The target was the ABC protein of a nitrate ATP-binding cassette transporter from Cutibacterium.

Target sequence: MLIQRANVTDIWFEDDEALVIVDDAIFRLSPLAVAIWDVLETPLEFDELGRELEALVGPPPDGTLTEALTSFVGTMTLNGILMKT

Starting nanobody, numbered sequentially along the chain: EVQLVESGGGLVQPGGSLRLSCAASGFTFDKISMSWVRQAPGKGLEWVATILSDGGTIDYVDSVKGRFTISRDNAKKSLYLQMNSLRAEDTAVYYCAAVEVDPGGWFYRILYRGQGTLVTVSS

Co-folded model of the target and the binder:
Amino acid sequence: MLIQRANVTDIWFEDDEALVIVDDAIFRLSPLAVAIWDVLETPLEFDELGRELEALVGPPPDGTLTEALTSFVGTMTLNGILMKT
Amino acid sequence: EVQLVESGGGLVQPGGSLRLSCAASGFTFDKISMSWVRQAPGKGLEWVATILSDGGTIDYVDSVKGRFTISRDNAKKSLYLQMNSLRAEDTAVYYCAAVEVDPGGWFYRILYRGQGTLVTVSS
């Protein structure tokens, strides 16, 4: 199962944050969410995404990255910012 | 019916000050986090400042830090933006917004937005 960027209506980056529009919904993404968005320039499997993120922001305590990333992917997929294939 | 009504915009010279107000109704104001967002002519939306429902957590976009102060009065169901040392680049329509804060810390999402108040900074 691949994780990838959804076809959002619009996205702007400013400072280390982003403003994303999905249809009529407007989001301000945190710096970490932007980092993960950047990693997903290419679709990745969940485990691949975890490894790429760890390479960017360093290793977290055990289990914390997996739980946070599961929450992130679920939340972003629900809101139409990411998609699973 | 949710309403957010902004006021206090106008024409001001560079270096001047304005105080924006937002009157809220139709939701439990003291449980909802609030933001000011702005849109400059020909540009997208920019998040200016956010104040959480408890009044204790506040953030600003870097370009306004030290110049703008967001505050709220939960008893009056009102949100404020004190804007000092105004610059031409602050010219925009300013919107009061009720926001959802993601529990995981990934985003803020606009729930409701007012019609905006125009601030023009020009000599």

All structures and binding changes here were computed predictions, not measurements.

Trial 1 changed the binder's D to I at position 59, in CDR2, and R to K at position 109, in CDR3. D59 had formed a salt bridge with target R28, and R109 had rested against target F27. The pair severely compromised predicted affinity, and the starting design remained the baseline. No reliable bound arrangement emerged. Losing the salt bridge was a plausible cause, though this trial alone could not separate the edits.

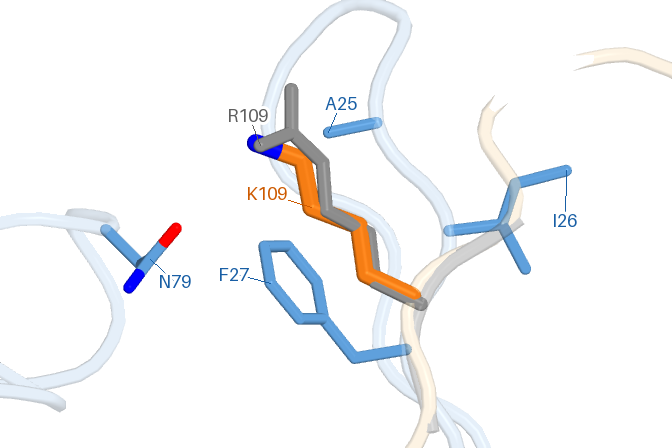
R to K at position 109 near target A25, I26, F27 and N79, with the old side chain gray, the new one orange and target residues blue. Only one of the repeated predictions is pictured each time, with dashes for its possible hydrogen bonds; some don't hold up in repeat predictions, and the text doesn't count them.

Trial 2 made two CDR3 edits, F to G at position 107 and Y to L at position 108. F107 had touched target F27, L29, T75, M76 and N79, while Y108 had lain against target R28 and paired with its backbone. With these edits, the modelled interaction was badly undermined. The binder could not be placed with confidence, perhaps because both aromatic rings were gone.

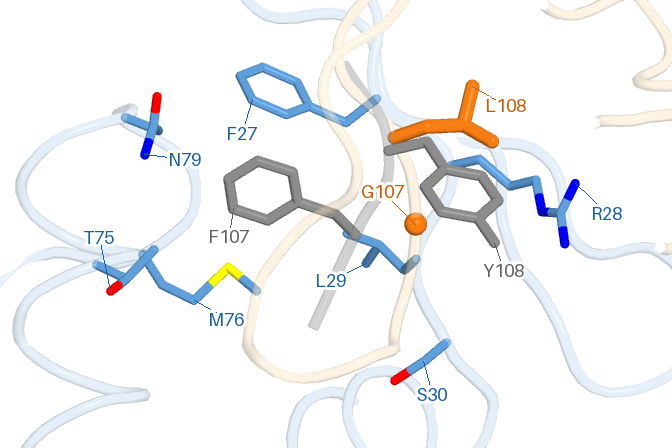
F to G at position 107 and Y to L at position 108, overlaid on the baseline pose, near target F27, R28, L29 and M76.

Trial 3 combined Y to F at position 108 with R to E at position 109, replacing residues that had contacted target R28 and F27, respectively. Predicted binding strength seemed far lower than for the baseline. No dependable pose was found, and either the missing hydroxyl or the reversed charge could have been responsible.

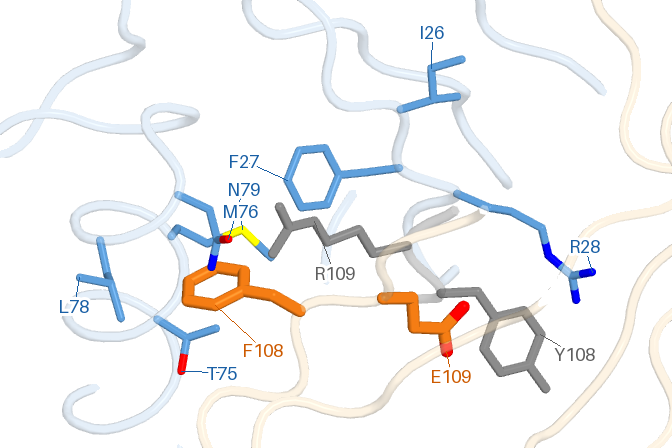
Y to F at position 108 and R to E at position 109, overlaid on the baseline pose, near target F27, R28 and N79.

Trial 4 changed P to L at position 103, a CDR3 site that had made no lasting contact with the target. Given this edit, binding was expected to be greatly diminished. The complex lost its defined arrangement. Contacts did not explain this, although proline restricts the backbone and may have helped shape the loop.

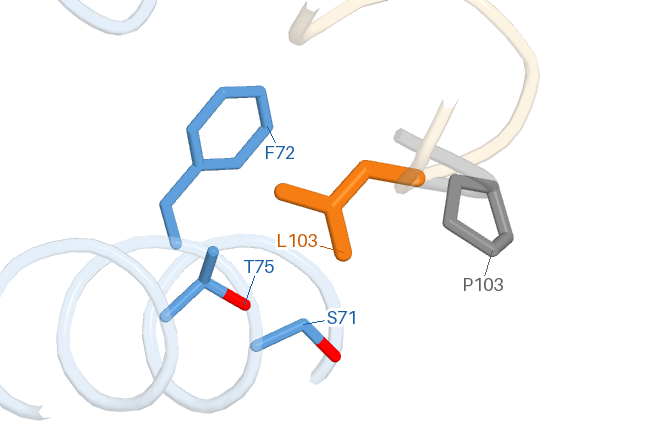
P to L at position 103, with target S71, F72 and T75.

Trial 5 made the edit Y to F at position 108 alone, where the tyrosine had leaned on target R28 and hydrogen-bonded to its backbone. The edit sharply compromised predicted affinity, leaving no trustworthy pose. Only a hydroxyl had been removed, and the baseline contacts gave no clear reason for its importance.

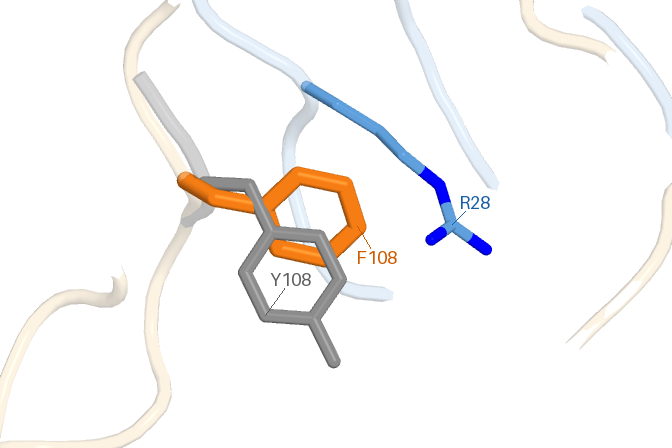
Y to F at position 108, beside target R28.

Trial 6 paired F to G at position 107 with R to I at position 109. Both old residues had touched target F27, and F107 had also reached target L29, T75, M76 and N79. The computed interaction was heavily undermined by these edits. The binder had no settled placement. Removing the ring probably left a hydrophobic patch uncovered, but the isoleucine may also have contributed.

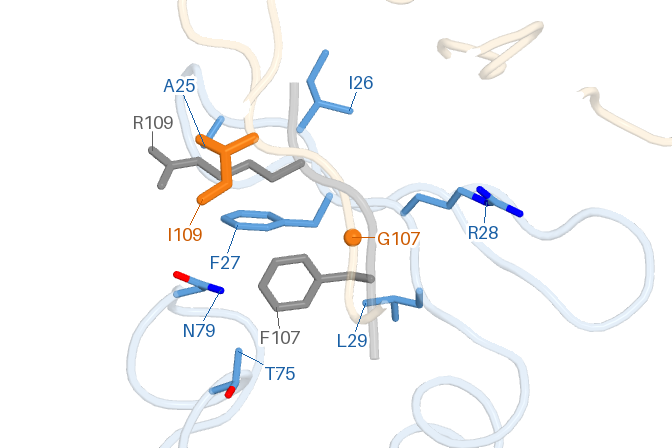
F to G at position 107 and R to I at position 109, near target F27, L29, T75 and N79.

Trial 7 changed only R to K at position 109, where the arginine had lain against target F27. Predicted binding strength seemed higher than for the baseline, and this variant became the new baseline. K109 kept the F27 contact and added a hydrogen bond to target N79, so the shorter cationic side chain may have fitted better. Elsewhere, binder L45 met target I26, while binder T50 lost its hydrogen bond to target R28 and binder W106 left target M76. The result also pointed to the edit at position 59 as the liability in trial 1.

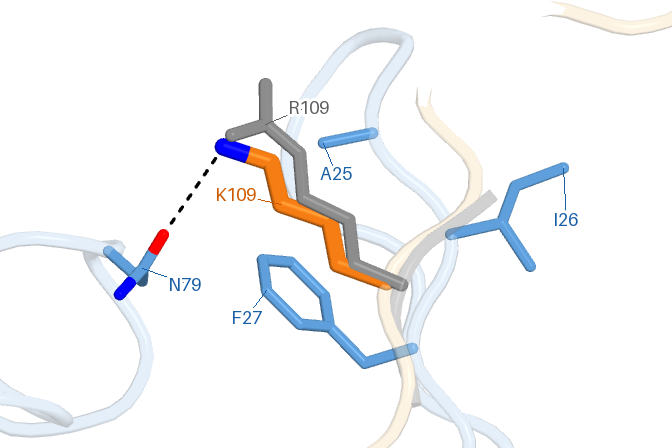
R to K at position 109, with target A25, I26, F27 and N79.

Trial 8 changed W to G at position 106 in CDR3. The tryptophan had covered target L32, A33, I36, A68 and F72, and its backbone had hydrogen-bonded to target S30. Given this edit, binding was expected to be essentially unaltered, and the baseline was kept. G106 lost the side-chain contacts but preserved the bonds to S30. Binder D102 gained a hydrogen bond to target T75, and binder F107 reached target N79. These gains may have offset the loss, or the backbone may have mattered more than the indole.

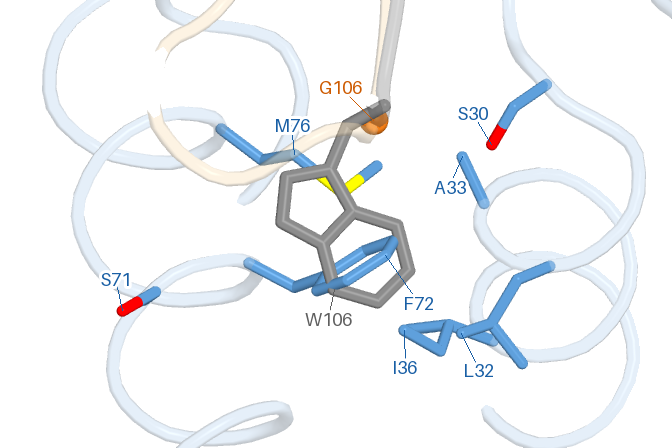
W to G at position 106, near target S30, L32, A33, I36 and F72.

Trial 9 repeated P to L at position 103, now alongside K109. The proline still had no persistent target partner. The edit compromised predicted affinity. Leucine made no stable contact either, which suggested an indirect cost through loop conformation.

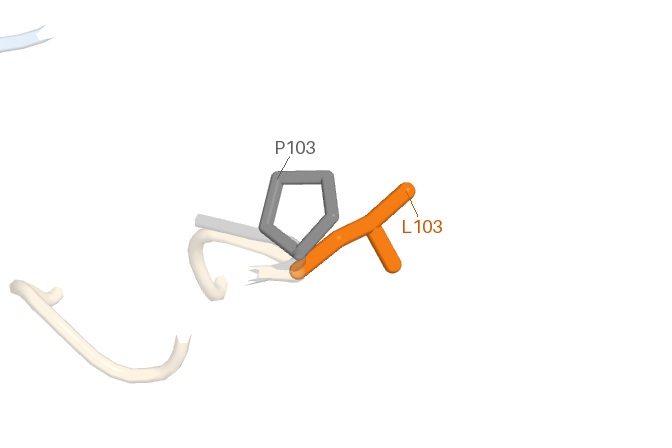
P to L at position 103, with no target residue near enough to draw.

Trial 10 changed F to I at position 107, whose ring had sat among target F27, L29, T75 and M76. Due to this edit, the modelled interaction was undermined. Isoleucine touched the same residues, but hydrogen bonds from binder G105 to target S30 and from binder K109 to target N79 disappeared. The branched side chain probably seated the loop less well than the flat ring had.

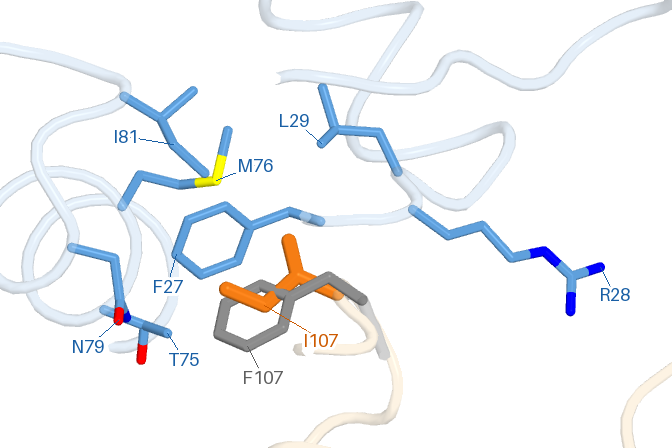
F to I at position 107, among target F27, L29, T75, M76 and N79.

Trial 11 combined P to L at position 103 with F to I at position 107. P103 had lacked a regular contact, whereas F107 had met target F27, L29, T75 and M76. Predicted binding strength seemed far below that of the baseline. No convincing pose remained, consistent with two individually unfavorable edits compounding each other.

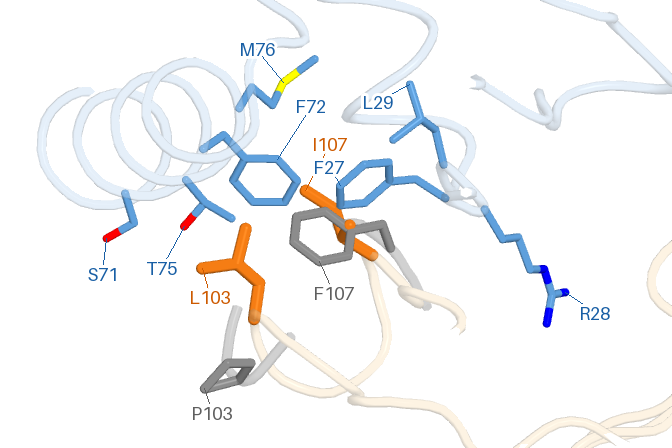
P to L at position 103 and F to I at position 107, near target F27, L29, F72, T75 and M76.

Trial 12 joined P to L at position 103 with Y to H at position 108. Of the old residues, only Y108 had steadily engaged the target, at R28. Given these edits, binding was expected to be diminished. H108 retained the backbone pairing but no longer rested against R28, and binder K109 lost its bond to target N79. Since the leucine was costly alone, the histidine's share was unclear.

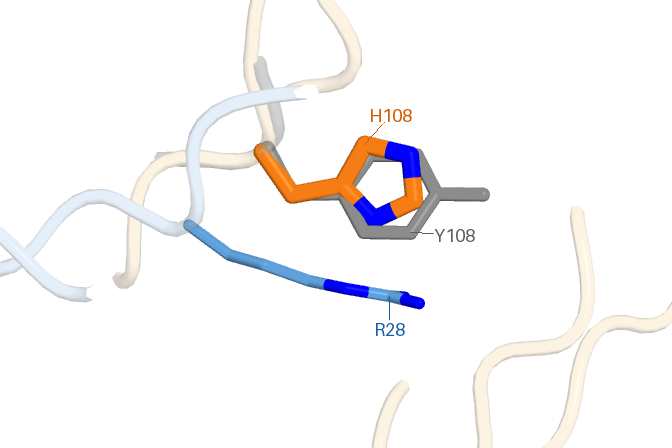
Y to H at position 108, beside target R28.

Trial 13 changed G to R at position 105 and W to P at position 106. Both old residues had bonded to target S30 through their backbones, and W106 had spread over target L32, A33, I36, A68 and F72. The pair boosted predicted affinity and joined K109 in the baseline. R105 lay against target T75, giving up that position's bond to S30. P106 kept its own S30 bonds and nestled against target A33, F72 and M76. Binder L45 and D62 gained contacts with target W12 and D15, respectively, and binder T50 regained its bond to target R28, although binder K109 lost its bond to target N79. Proline may have held the backbone in a shape suited to S30, but neither edit was tested alone on the preceding baseline.

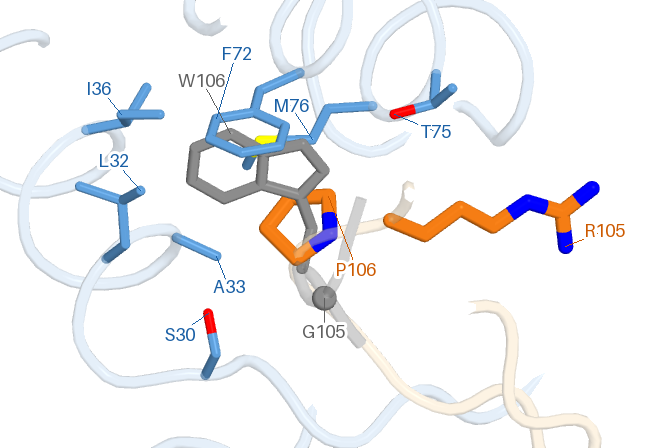
G to R at position 105 and W to P at position 106, near target S30, A33, F72, T75 and M76.

Trial 14 made the single edit Y to H at position 108, where tyrosine had still lain along target R28 and paired with its backbone. With histidine there, the computed interaction was undermined. Only the backbone pairing survived at this position. Binder R105 also left target T75, while binder P106 traded target A33 for T75. The smaller ring probably covered R28 less well, though size could not explain the earlier phenylalanine result.

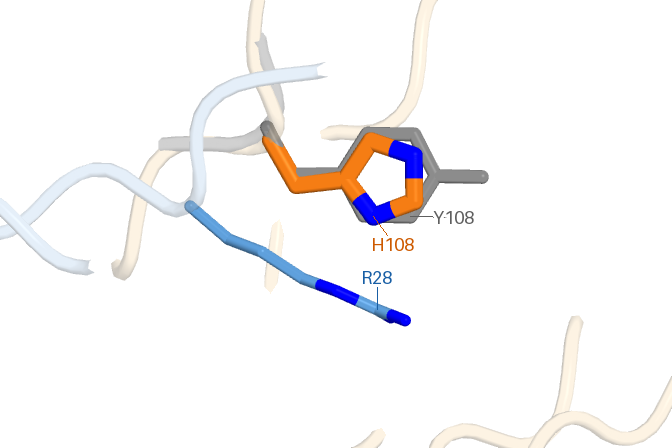
Y to H at position 108, with target R28.

Trial 15 changed T to S at position 57, a CDR2 residue without a consistent target contact. Predicted binding strength seemed about level with the baseline, which was retained. Serine also stayed uninvolved, so the threonine's methyl group apparently contributed little.

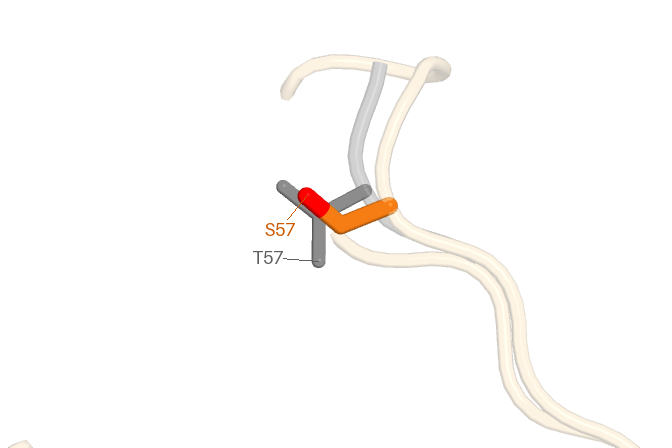
T to S at position 57, with no target residue close enough to show.

Trial 16 changed F to Y at position 107, where the ring had been surrounded by target F27, L29, T75, M76, N79 and I81. Given this edit, binding was expected to be greatly diminished. Y107 kept most of those neighbors and hydrogen-bonded to N79, but lost its close fit against N79 and I81. The new bond apparently did not repay the cost of fitting a hydroxyl into a largely nonpolar site.

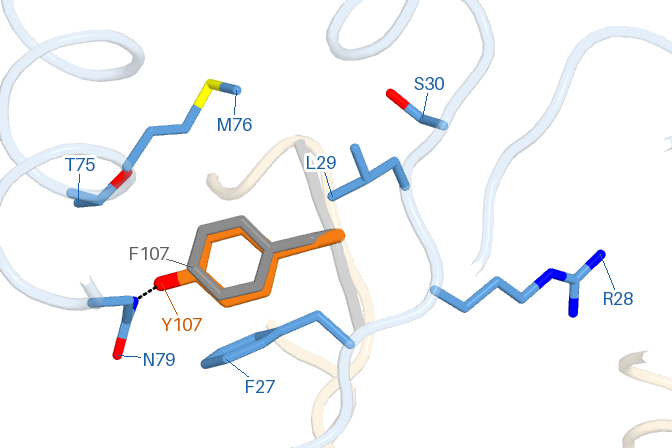
F to Y at position 107, among target F27, L29, T75, M76 and N79.

Trial 17 changed P to G at position 106. The proline had bonded to target S30 through its backbone and touched target A33, F72 and M76. The edit severely compromised predicted affinity, and no reliable pose was obtained. Glycine had been tolerated here in trial 8, when binder position 105 was also glycine. This suggested that a loop carrying R105 depended on the proline's rigidity or its contacts.

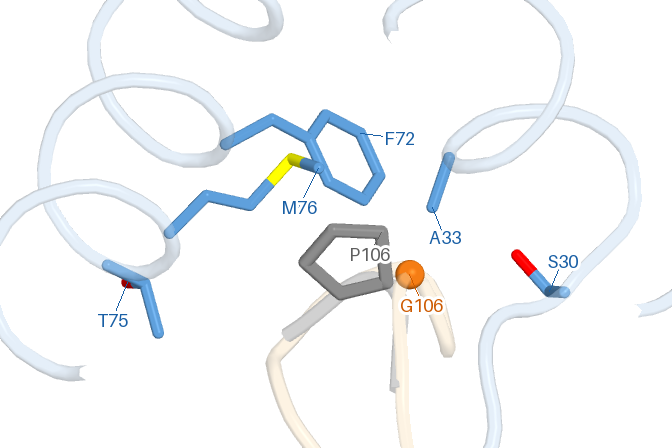
P to G at position 106, near target S30, A33, F72, T75 and M76.

Trial 18 changed G to S at position 104 and R to Y at position 105. G104 had only grazed target S71 and F72, and R105 had leaned on target T75. The modelled interaction was largely undisturbed, and the baseline stood. S104 remained at the fringe and Y105 took over the T75 contact, suggesting that a positive charge was not essential there.

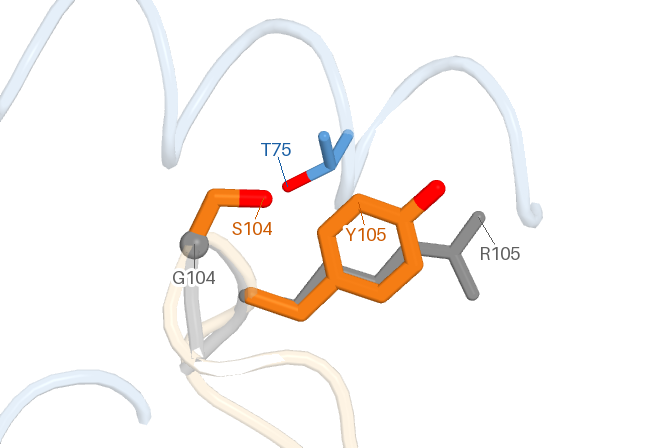
G to S at position 104 and R to Y at position 105, with target T75.

The best design came from trial 13 and carried G to R at position 105, W to P at position 106 and R to K at position 109. Its predicted binding was far better than that of the start, with moderate confidence in the modelled interface.

Final sequence: EVQLVESGGGLVQPGGSLRLSCAASGFTFDKISMSWVRQAPGKGLEWVATILSDGGTIDYVDSVKGRFTISRDNAKKSLYLQMNSLRAEDTAVYYCAAVEVDPGRPFYKILYRGQGTLVTVSS

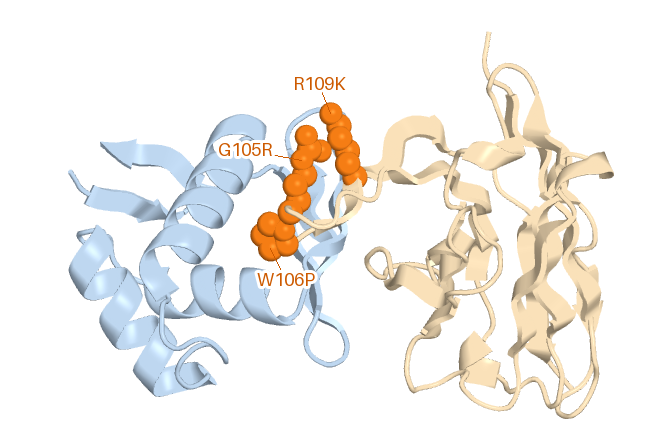
The final complex, with the target pale blue, the binder pale orange and side chains that differ from the start as orange spheres.

Overall, the predictions favored a CDR3 that ran along the target's strand and adjoining loop, with the backbones of binder positions 106, 108 and 110 bonded to target S30, R28 and I26. At binder position 107 they favored phenylalanine, bridging target F27 and L29 in the strand and T75 and M76 in the helix. They also preferred tyrosine at 108 against target R28, and lysine over arginine at 109 against target F27. Proline at 106 did well beside either arginine or, with serine at 104, tyrosine at 105. Outside CDR3, binder W47, T50 and D59 gathered around target R28, where an acidic partner appeared worth keeping.

The predictions disfavored isoleucine or tyrosine at binder position 107, phenylalanine or histidine at 108, glycine at 106 next to R105, and probably isoleucine at 59. They also disfavored leucine in place of P103, even though that proline made no steady contact with the target.